Client: My target is a nucleotidyltransferase domain-containing protein from Actinomycetota. What chemical problem does the site pose?

Consultant: It mixes aromatic and aliphatic side chains with acids and arginines, so a binder has to cover greasy surface without stranding charges. Everything I say about structures and outcomes is computed, with no experimental check.

Client: The target sequence is: MRPAAVLERRRAERAGLLASARAFVARLPDALGLRAVAVFGSVARGDFNVWSDVDVLIVAEGLSDDYWSRLAALGDVPSGIEPVVWTSSEWSRQRARGNPIALEAERHGVWLVGSPEQLAV

My starting design, an 89-residue minibinder, is: SELEEAFREELESYGNSFSPSAFERELFELKLNEEQAEELFEIMIEAMKRELEKSPKGSKDKKLKEKLLERRKKKMAEIVAEYIAKQKQ

Modelled complex:
């Protein structure tokens, strides 16, 4: 396979992974009070492989304090999507602490809803 | 265990913010051998089970929560297996 054809295939694969994340976000319950969504991790950076999940950071206001109840509120999460679900205050705290997920989302994230600047307010 | 203490901060972090790429990166940076990687896997699974046991027991959500835990177990097992395979190269 020629080098240019490999790059085109990689770009199409990344676009398909991002499309699956967009489809997932489109189905999220309104009750979540969604503020922002970013794809982060290997898909956002472009160094994914065929086994990579799409890491999706979800920032929302209507979340349970209980972690497992929070995940359940997302509904059925498609295979290959791995969600991280934070409140706005959790986002602010994790960013201030230098949490790798927050830093990567800011630096390399593909923001499907909102932006890091909007979360700073 | 000594491994549990070494990873205490990471274990707490993964409870609310599991990321396959972050977990894989931590394994690589820590350079665990096969036995240690398997031990970490079991420690993290037990921690997740304990957190699930604390979760409110609404019957509507119970099966979904169990499905999500099993999905995380499967993903973590895949990451550990890939890590161990890379060590043997």
């Amino acid at each position: 396979m020629r080098p240019a054809a490999v790059l085109e295939r990689r770009r199409a694969e990344r676009a398909g992974l991002l499309a699956s994340a967009r489809a997932f976000v489109a189905r999220l319950p309104d009750a979540l009070g969604l503020r922002a969504v970013a794809v982060f991790g290997s898909v956002a950076r472009g160094d994914f492989n065929v086994w990579s999940d799409v890491d999706v950071l979800i920032v929302a206001e209507g979340l349970s304090d209980d972690y497992w109840s929070r995940l359940a509120a997302l509904g059925d999460v498609p295979s290959g999507i791995e969600p991280v679900v934070w409140t706005s205050s959790e986002w602010s705290r994790q960013r201030a602490r230098g949490n790798p997920i927050a830093l990567e989302a800011e630096r390399h994230g593909v923001w499907l809803v909102g932006s890091p600047e909007q979360l700073a307010v | 265990s000594e491994l549990e203490e070494a990873f205490r901060e990471e274990l707490e972090s993964y409870g609310n913010s599991f990321s396959p790429s972050a977990f894989e990166r931590e394994l690589f940076e820590l350079k665990l051998n096969e036995e240690q990687a398997e031990e970490l896997f079991e420690i993290m699974i037990e921690a997740m089970k304990r957190e699930l046991e604390k979760s409110p027991k609404g019957s509507k959500d119970k099966k979904l929560k169990e499905k999500l835990l099993e999905r995380r177990k499967k993903k973590m097992a895949e990451i550990v297996a890939e890590y161990i395979a890379k060590q043997k190269q």

Consultant: In the starting model, the binder's third and fourth helices gather M48, L52, K65, L68 and L69 around target W68. Binder R71 hydrogen-bonds to the backbone of target V77, P78 and I81, while R72 and K75 pair with target E82 and D53. The loop after the binder's first helix rests against target Y67 and W86.

Client: Indicate whether editing the binder with G15I/P56Y/L68Y/R71G raises, lowers or preserves binding.

Consultant: It lowers predicted binding sharply, and no reliable pose emerges. Glycine cannot make R71's side-chain hydrogen bonds, and tyrosine adds bulk where L68 meets target W68 and L71. The loop edits, beside target Y67 and D66, could also contribute.

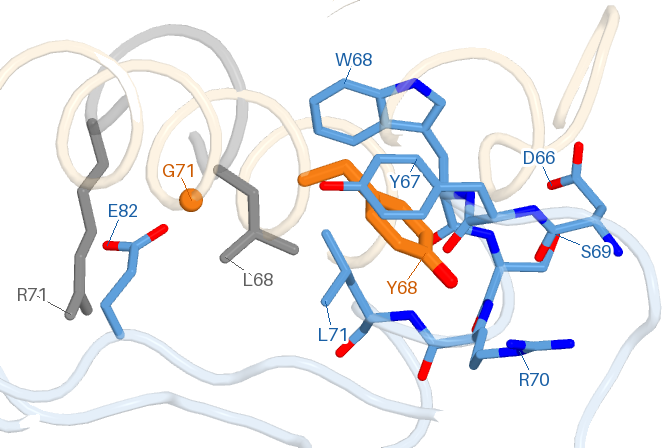
R71G and L68Y overlaid on the earlier pose near target Y67, W68, L71 and E82, with old side chains gray, new ones orange and target residues blue. Here and below, any dashes link polar atoms that lie close in one sampled model; the text follows the consensus of the predictions, so the two can differ.

Client: Any binding benefit from N16I/R71I?

Consultant: None; it is a large predicted liability, with no trustworthy pose. Isoleucine has no side-chain donors for the target backbone that R71 holds. That is a plausible cause, though loop residue N16, against target Y67, changes too. We keep the starting design.

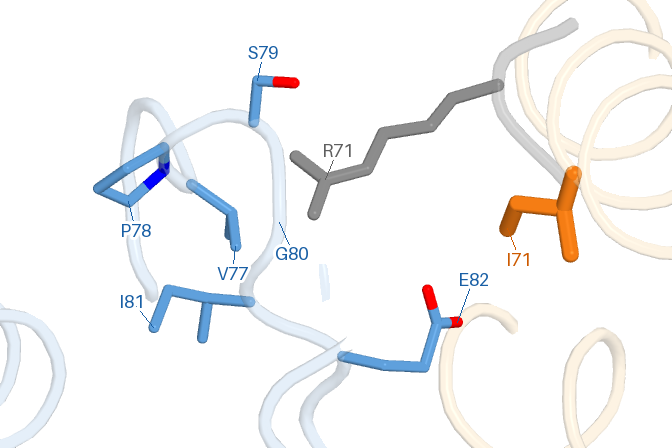
R71I overlaid on the earlier pose, beside target V77 through E82.

Client: If the starting design acquires S13Q/G15D/S17D/F18L, which way does binding move?

Consultant: Upward, most likely, and by a lot. Binder G15 only grazed target Y67, whereas D15 forms salt bridges with target R93 and R97 and a hydrogen bond to Q94, despite nearby E90. At the end of the first helix, Q13 adds backbone hydrogen bonds with target Q94 and R97. L18 settles against target Y67, while D17 loosens the contact with W86. Matching an acid to two arginines probably helps, but the four edits share the credit. This becomes the best design so far.

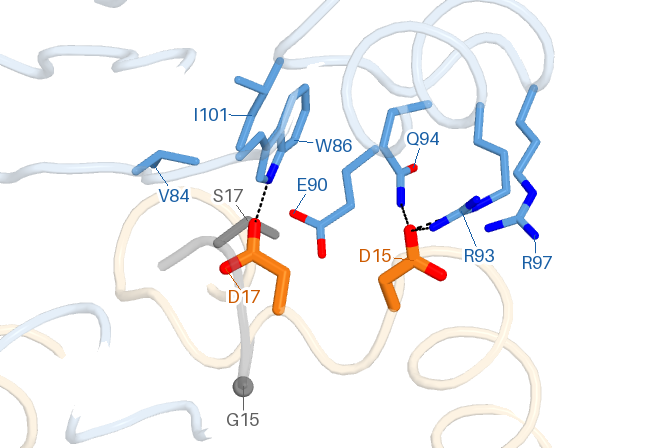
S17D and G15D with target W86, E90, R93, Q94 and R97.

Client: Is the S21K/M48Q candidate a stronger binder?

Consultant: No, it is predicted to be much weaker. In the second helix, K21 turns serine's hydrogen bond to target D55 into a salt bridge, but binder P20 and R25 lose touch with target E82 and F40. Lysine may crowd its neighbors. Q48 keeps methionine's contacts with target W68, though a polar amide may suit that ring less.

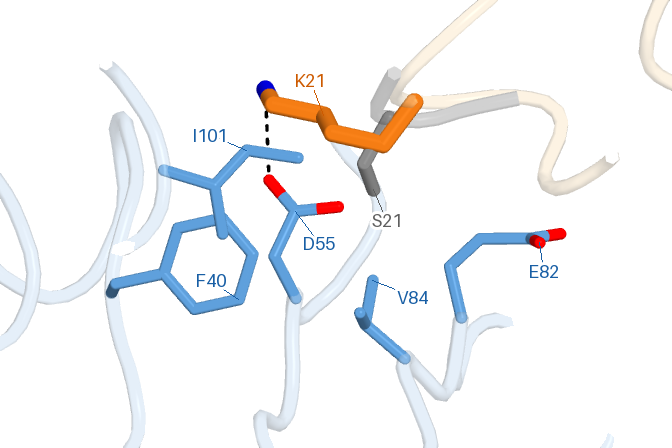
S21K among target F40, D55, E82, V84 and I101.

Client: Predict the direction in which Q13E/Y14A/M48Q shifts affinity.

Consultant: Downward; affinity likely drops steeply, and the complex cannot be placed with confidence. Alanine removes the binder Y14 ring that lay against target Q94, N99 and P100, and position 13 gains a charge. M48Q recurs, making it a suspect without proving anything.

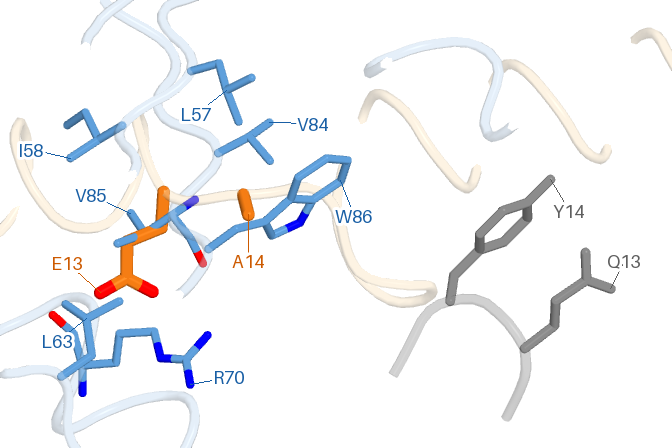
Y14A and Q13E overlaid on the earlier pose, with target R70, V84, V85 and W86.

Client: Does Q13E/R25V raise, lower or preserve binding?

Consultant: It lowers it in the prediction. Binder R25, in the second helix, lay across target F40, P100 and I101 and paired with E104. Valine keeps only P100 and I101, so lost reach and charge may outweigh escaping the repulsion of target R45. Binder E13 also keeps its backbone bond with target R97 but not Q94.

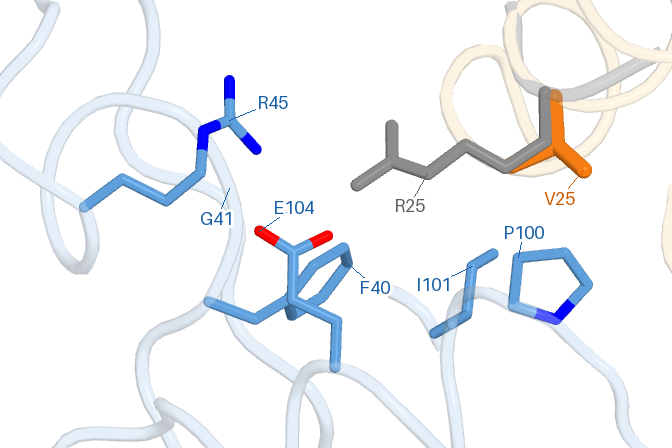
R25V with target F40, R45, P100, I101 and E104.

Client: Does binding gain anything from E51A/R72N?

Consultant: Yes, a large predicted benefit. Binder N72 keeps the hydrogen bond to target Y67 and the contact with W68, while giving up L71, E82 and P83. Binder R71 and K75 now pair with target E82, and K75 bonds to the backbone of S79. Perhaps the shorter side chain relieves a crowd of positive charges. In the third helix, A51 withdraws from target Y67 and removes an acid, which might matter too. Both edits carry forward.

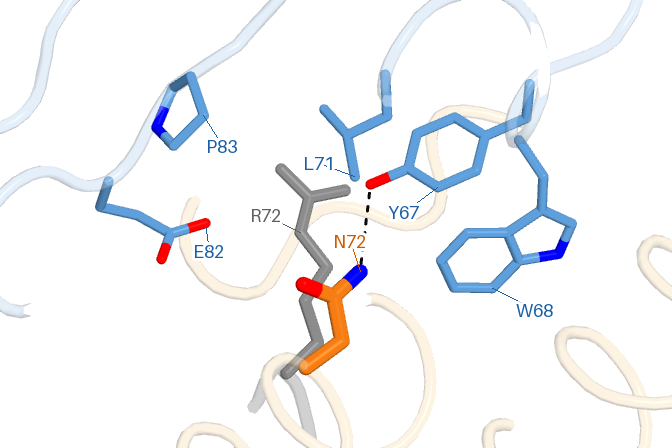
R72N beside target Y67, W68, L71, E82 and P83.

Client: Suppose the best design so far acquires E12Y/S19F/L68Y. Where does binding go?

Consultant: Downward, most likely. Binder F19 spreads over target Y67, L71 and P83 through V85, and Y68 bonds to the backbone of target G75 and V77. Y12 finds no steady partner. Meanwhile binder Q13 and D15 lose their hydrogen bonds with target Q94, so the larger rings may gain local contact at the expense of the overall fit.

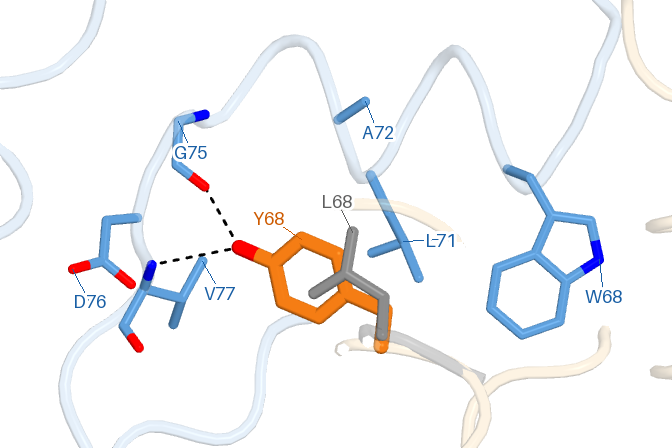
L68Y with target W68, L71, A72, G75 and V77.

Client: Does E5K/Q13E/Y14A make a stronger binder?

Consultant: Yes, it is predicted to be stronger, and all three first-helix edits are kept. Binder E13 retains the backbone bonds with target Q94 and R97, A14 replaces a tyrosine by now only loosely engaged, and K5 has no steady target contact. Binder E10 takes over the salt bridge to target R97 from D15. These contacts do not clearly explain the gain. Q13E/Y14A fared badly earlier, with M48Q and a different background, so context matters.

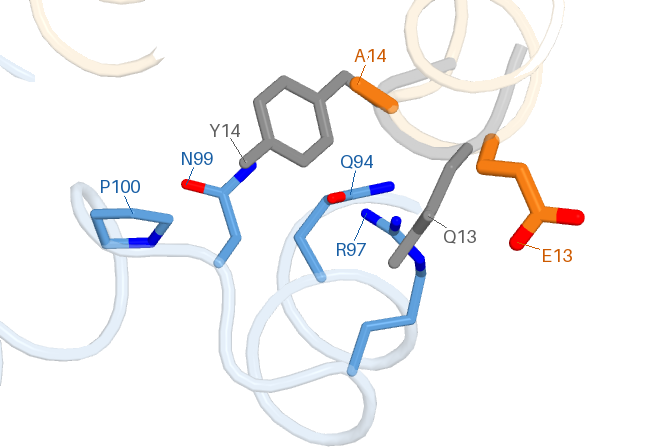
Q13E and Y14A beside target Q94, R97, N99 and P100.

Client: Which way does E13F/D15Y/L18I/K65L shift affinity?

Consultant: Downward; the expected drop is large. Binder F13 touches target Q94 and R97 without the backbone bonds, and Y15 abandons R93 and Q94. I18 only brushes target Y67, while L65 stays on W68 but loses the hydrogen bond to S69. Stripping out so many polar links probably explains it.

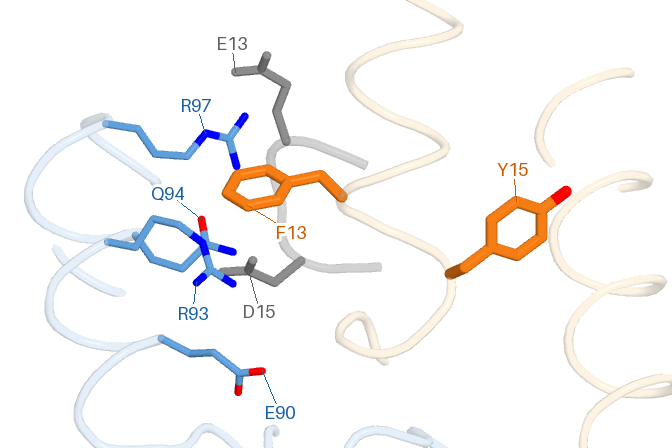
E13F and D15Y with target E90, R93, Q94 and R97.

Client: Indicate what E13S/A14E/S55Y/N72W does to binding.

Consultant: It lowers it greatly in the prediction, leaving no dependable pose. Large rings replace two small hydrogen-bonding residues, binder S55 at target D66 and N72 at Y67. Crowding is plausible, but the first-helix edits near target Q94 and R97 cannot be excluded.

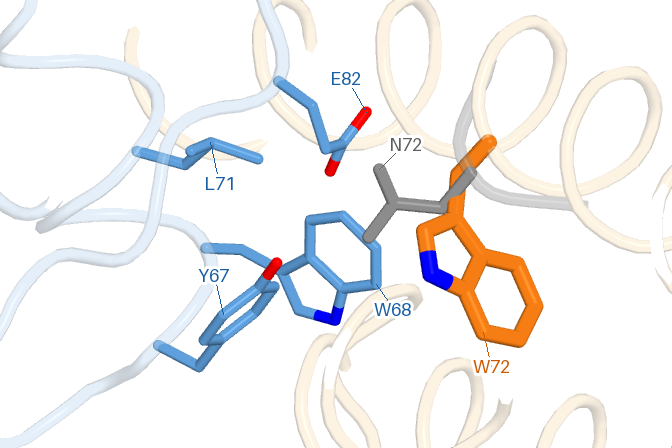
N72W overlaid on the earlier pose, with target Y67, W68, L71 and E82.

Client: Any benefit from P20T/L64E?

Consultant: None. The predicted loss is severe and the pose uncertain. Binder P20 sits against target E82 and may help shape the start of the second helix. L64E puts a charge where the fourth helix covers nonpolar target A72. Either could be responsible.

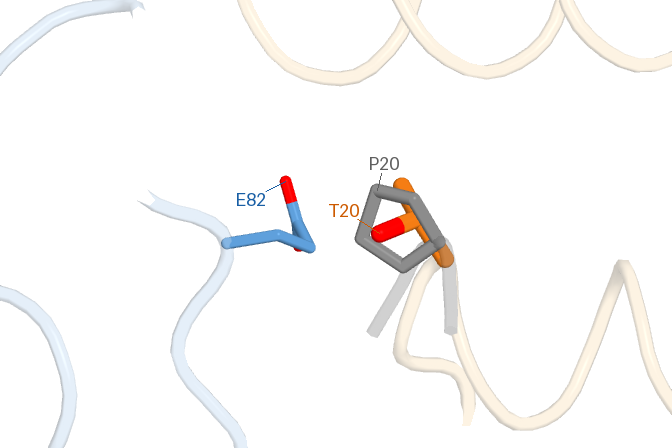
P20T overlaid on the earlier pose beside target E82.

Client: If we add L18D/R25M/M48L/L69D, how does binding move?

Consultant: Most likely far downward, with no convincing pose. Aspartates replace the binder leucines against target Y67 and W68, where burying a charge should be costly. Methionine at 25 cannot form the salt bridge to target E104, and M48L reshapes another contact with W68.

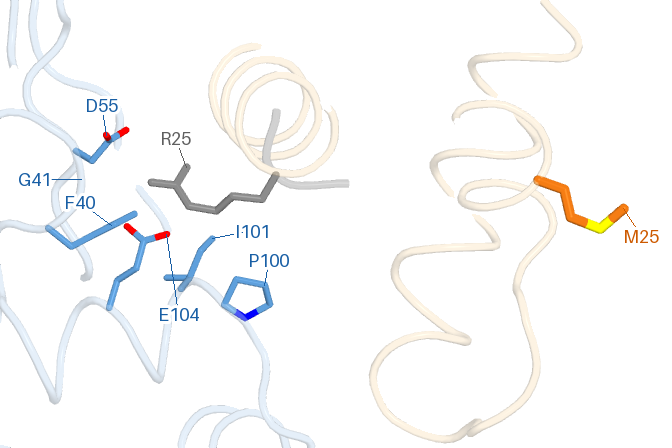
R25M overlaid on the earlier pose, with target F40, P100, I101 and E104.

Client: Is the E13R/L18G candidate stronger?

Consultant: No, it is modelled as far weaker, without a settled pose. Binder R13 would bring positive charge toward target R97, and glycine removes the leucine side chain covering target Y67. The pair does not tell us which matters more.

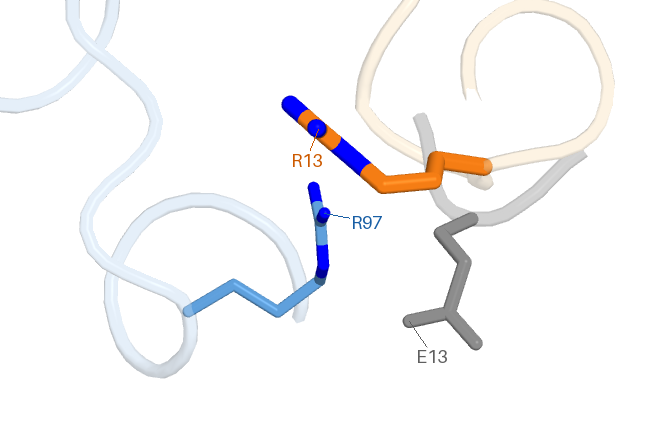
E13R overlaid on the earlier pose beside target R97.

Client: Predict how S19T/S21D/L69A/R71K shifts affinity.

Consultant: Affinity likely falls a long way, and the pose is unresolved. Lysine preserves binder R71's charge but offers a less extensive hydrogen-bonding group to target P78, I81 and E82. Binder D21 would face target D55, acid against acid, and A69 would cover less of W68. T19 alters a loop position with only faint contacts.

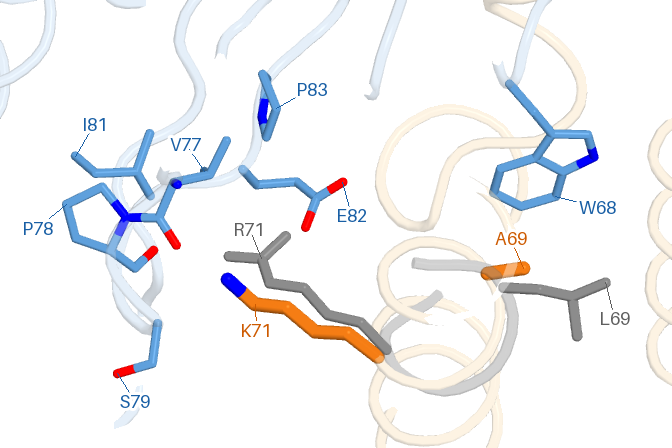
R71K and L69A overlaid on the earlier pose, with target W68, P78, I81 and E82.

Client: Is binding raised, lowered or preserved by E13Q/D15Y/S19R/L69I?

Consultant: Lowered heavily, by prediction, and no pose is credible. Glutamine has worked at binder position 13, so I suspect the others more. Y15 forfeits the salt bridge to target R93, R19 brings bulk and charge near target Y67 and V84, and I69 changes the shape offered to W68.

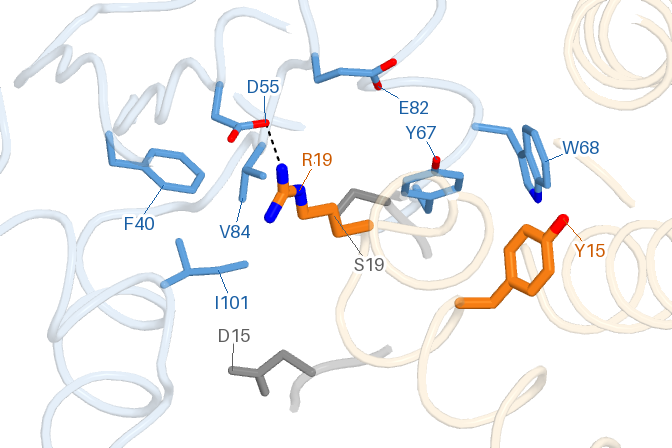
S19R and D15Y with target D55, Y67, W68, E82 and V84.

Client: Is there a binding benefit from F41L/G58S?

Consultant: No predicted benefit, no harm. Neither binder position, in the third helix and the following loop, has a steady target contact before or after. A salt bridge appears between binder R25 and target D55 without a clear payoff, so these edits are not kept.

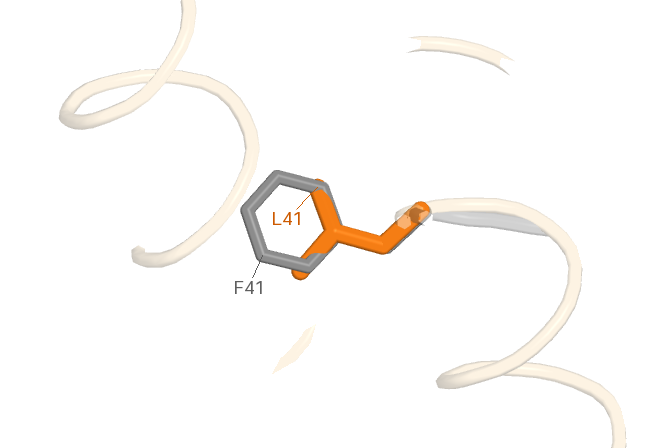
F41L, with no target residue close enough to be drawn.

Client: If the best design so far acquires S21K/M48Q/D61E, which direction does binding take?

Consultant: Downward, most likely. Binder K21 again pairs with target D55 while R25 loses F40, consistent with crowding. Q48 stays on target W68, but binder N72 loses that contact, and E61 only skims target S69 and A72. S21K is never tested without M48Q, so their effects remain entangled.

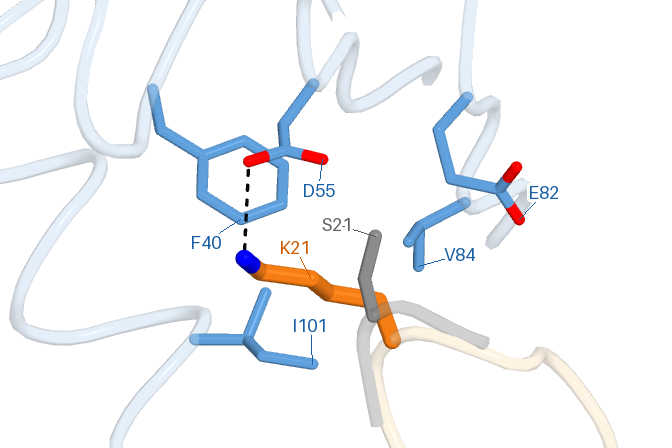
S21K with target F40, D55, E82, V84 and I101.

Client: Which design comes out best overall?

Consultant: The candidate that added E5K/Q13E/Y14A. Relative to the start it carries E5K/S13E/Y14A/G15D/S17D/F18L/E51A/R72N, and it is predicted to bind far better, with a confidently modelled interface.

Its sequence is: SELEKAFREELEEADNDLSPSAFERELFELKLNEEQAEELFEIMIEAMKRALEKSPKGSKDKKLKEKLLERNKKKMAEIVAEYIAKQKQ

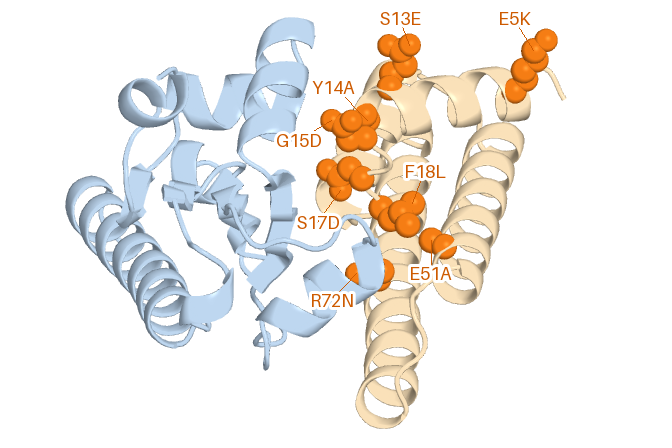
The whole final complex, with the target pale blue, the binder pale orange and side chains that differ from the start as orange spheres.

Client: What does this target want from a binder?

Consultant: The predictions favor nonpolar cover for its aromatic rings: binder M48, L52, L68 and L69 around target W68, and L18 on Y67, with L64 nearby on A72. Around target E82 and the neighboring backbone, they favor binder R71 and K75, next to a compact, polar N72 that bonds to target Y67.

Toward target R93, Q94 and R97, they favor an acidic stretch, with salt bridges from binder E10 and D15 and backbone bonds from position 13. The second helix does best with P20, a small S21 at target D55, and a long, positive R25 reaching target E104. Binder S55 and K65 add hydrogen bonds to target D66 and S69.

They disfavor replacing binder R71, putting acids in place of the interface leucines, and introducing large rings at binder positions 15, 19, 68 or 72. Every candidate with M48Q also fares worse. Since all edits come in groups, these preferences are inferences, and an added contact is worth judging by what it displaces.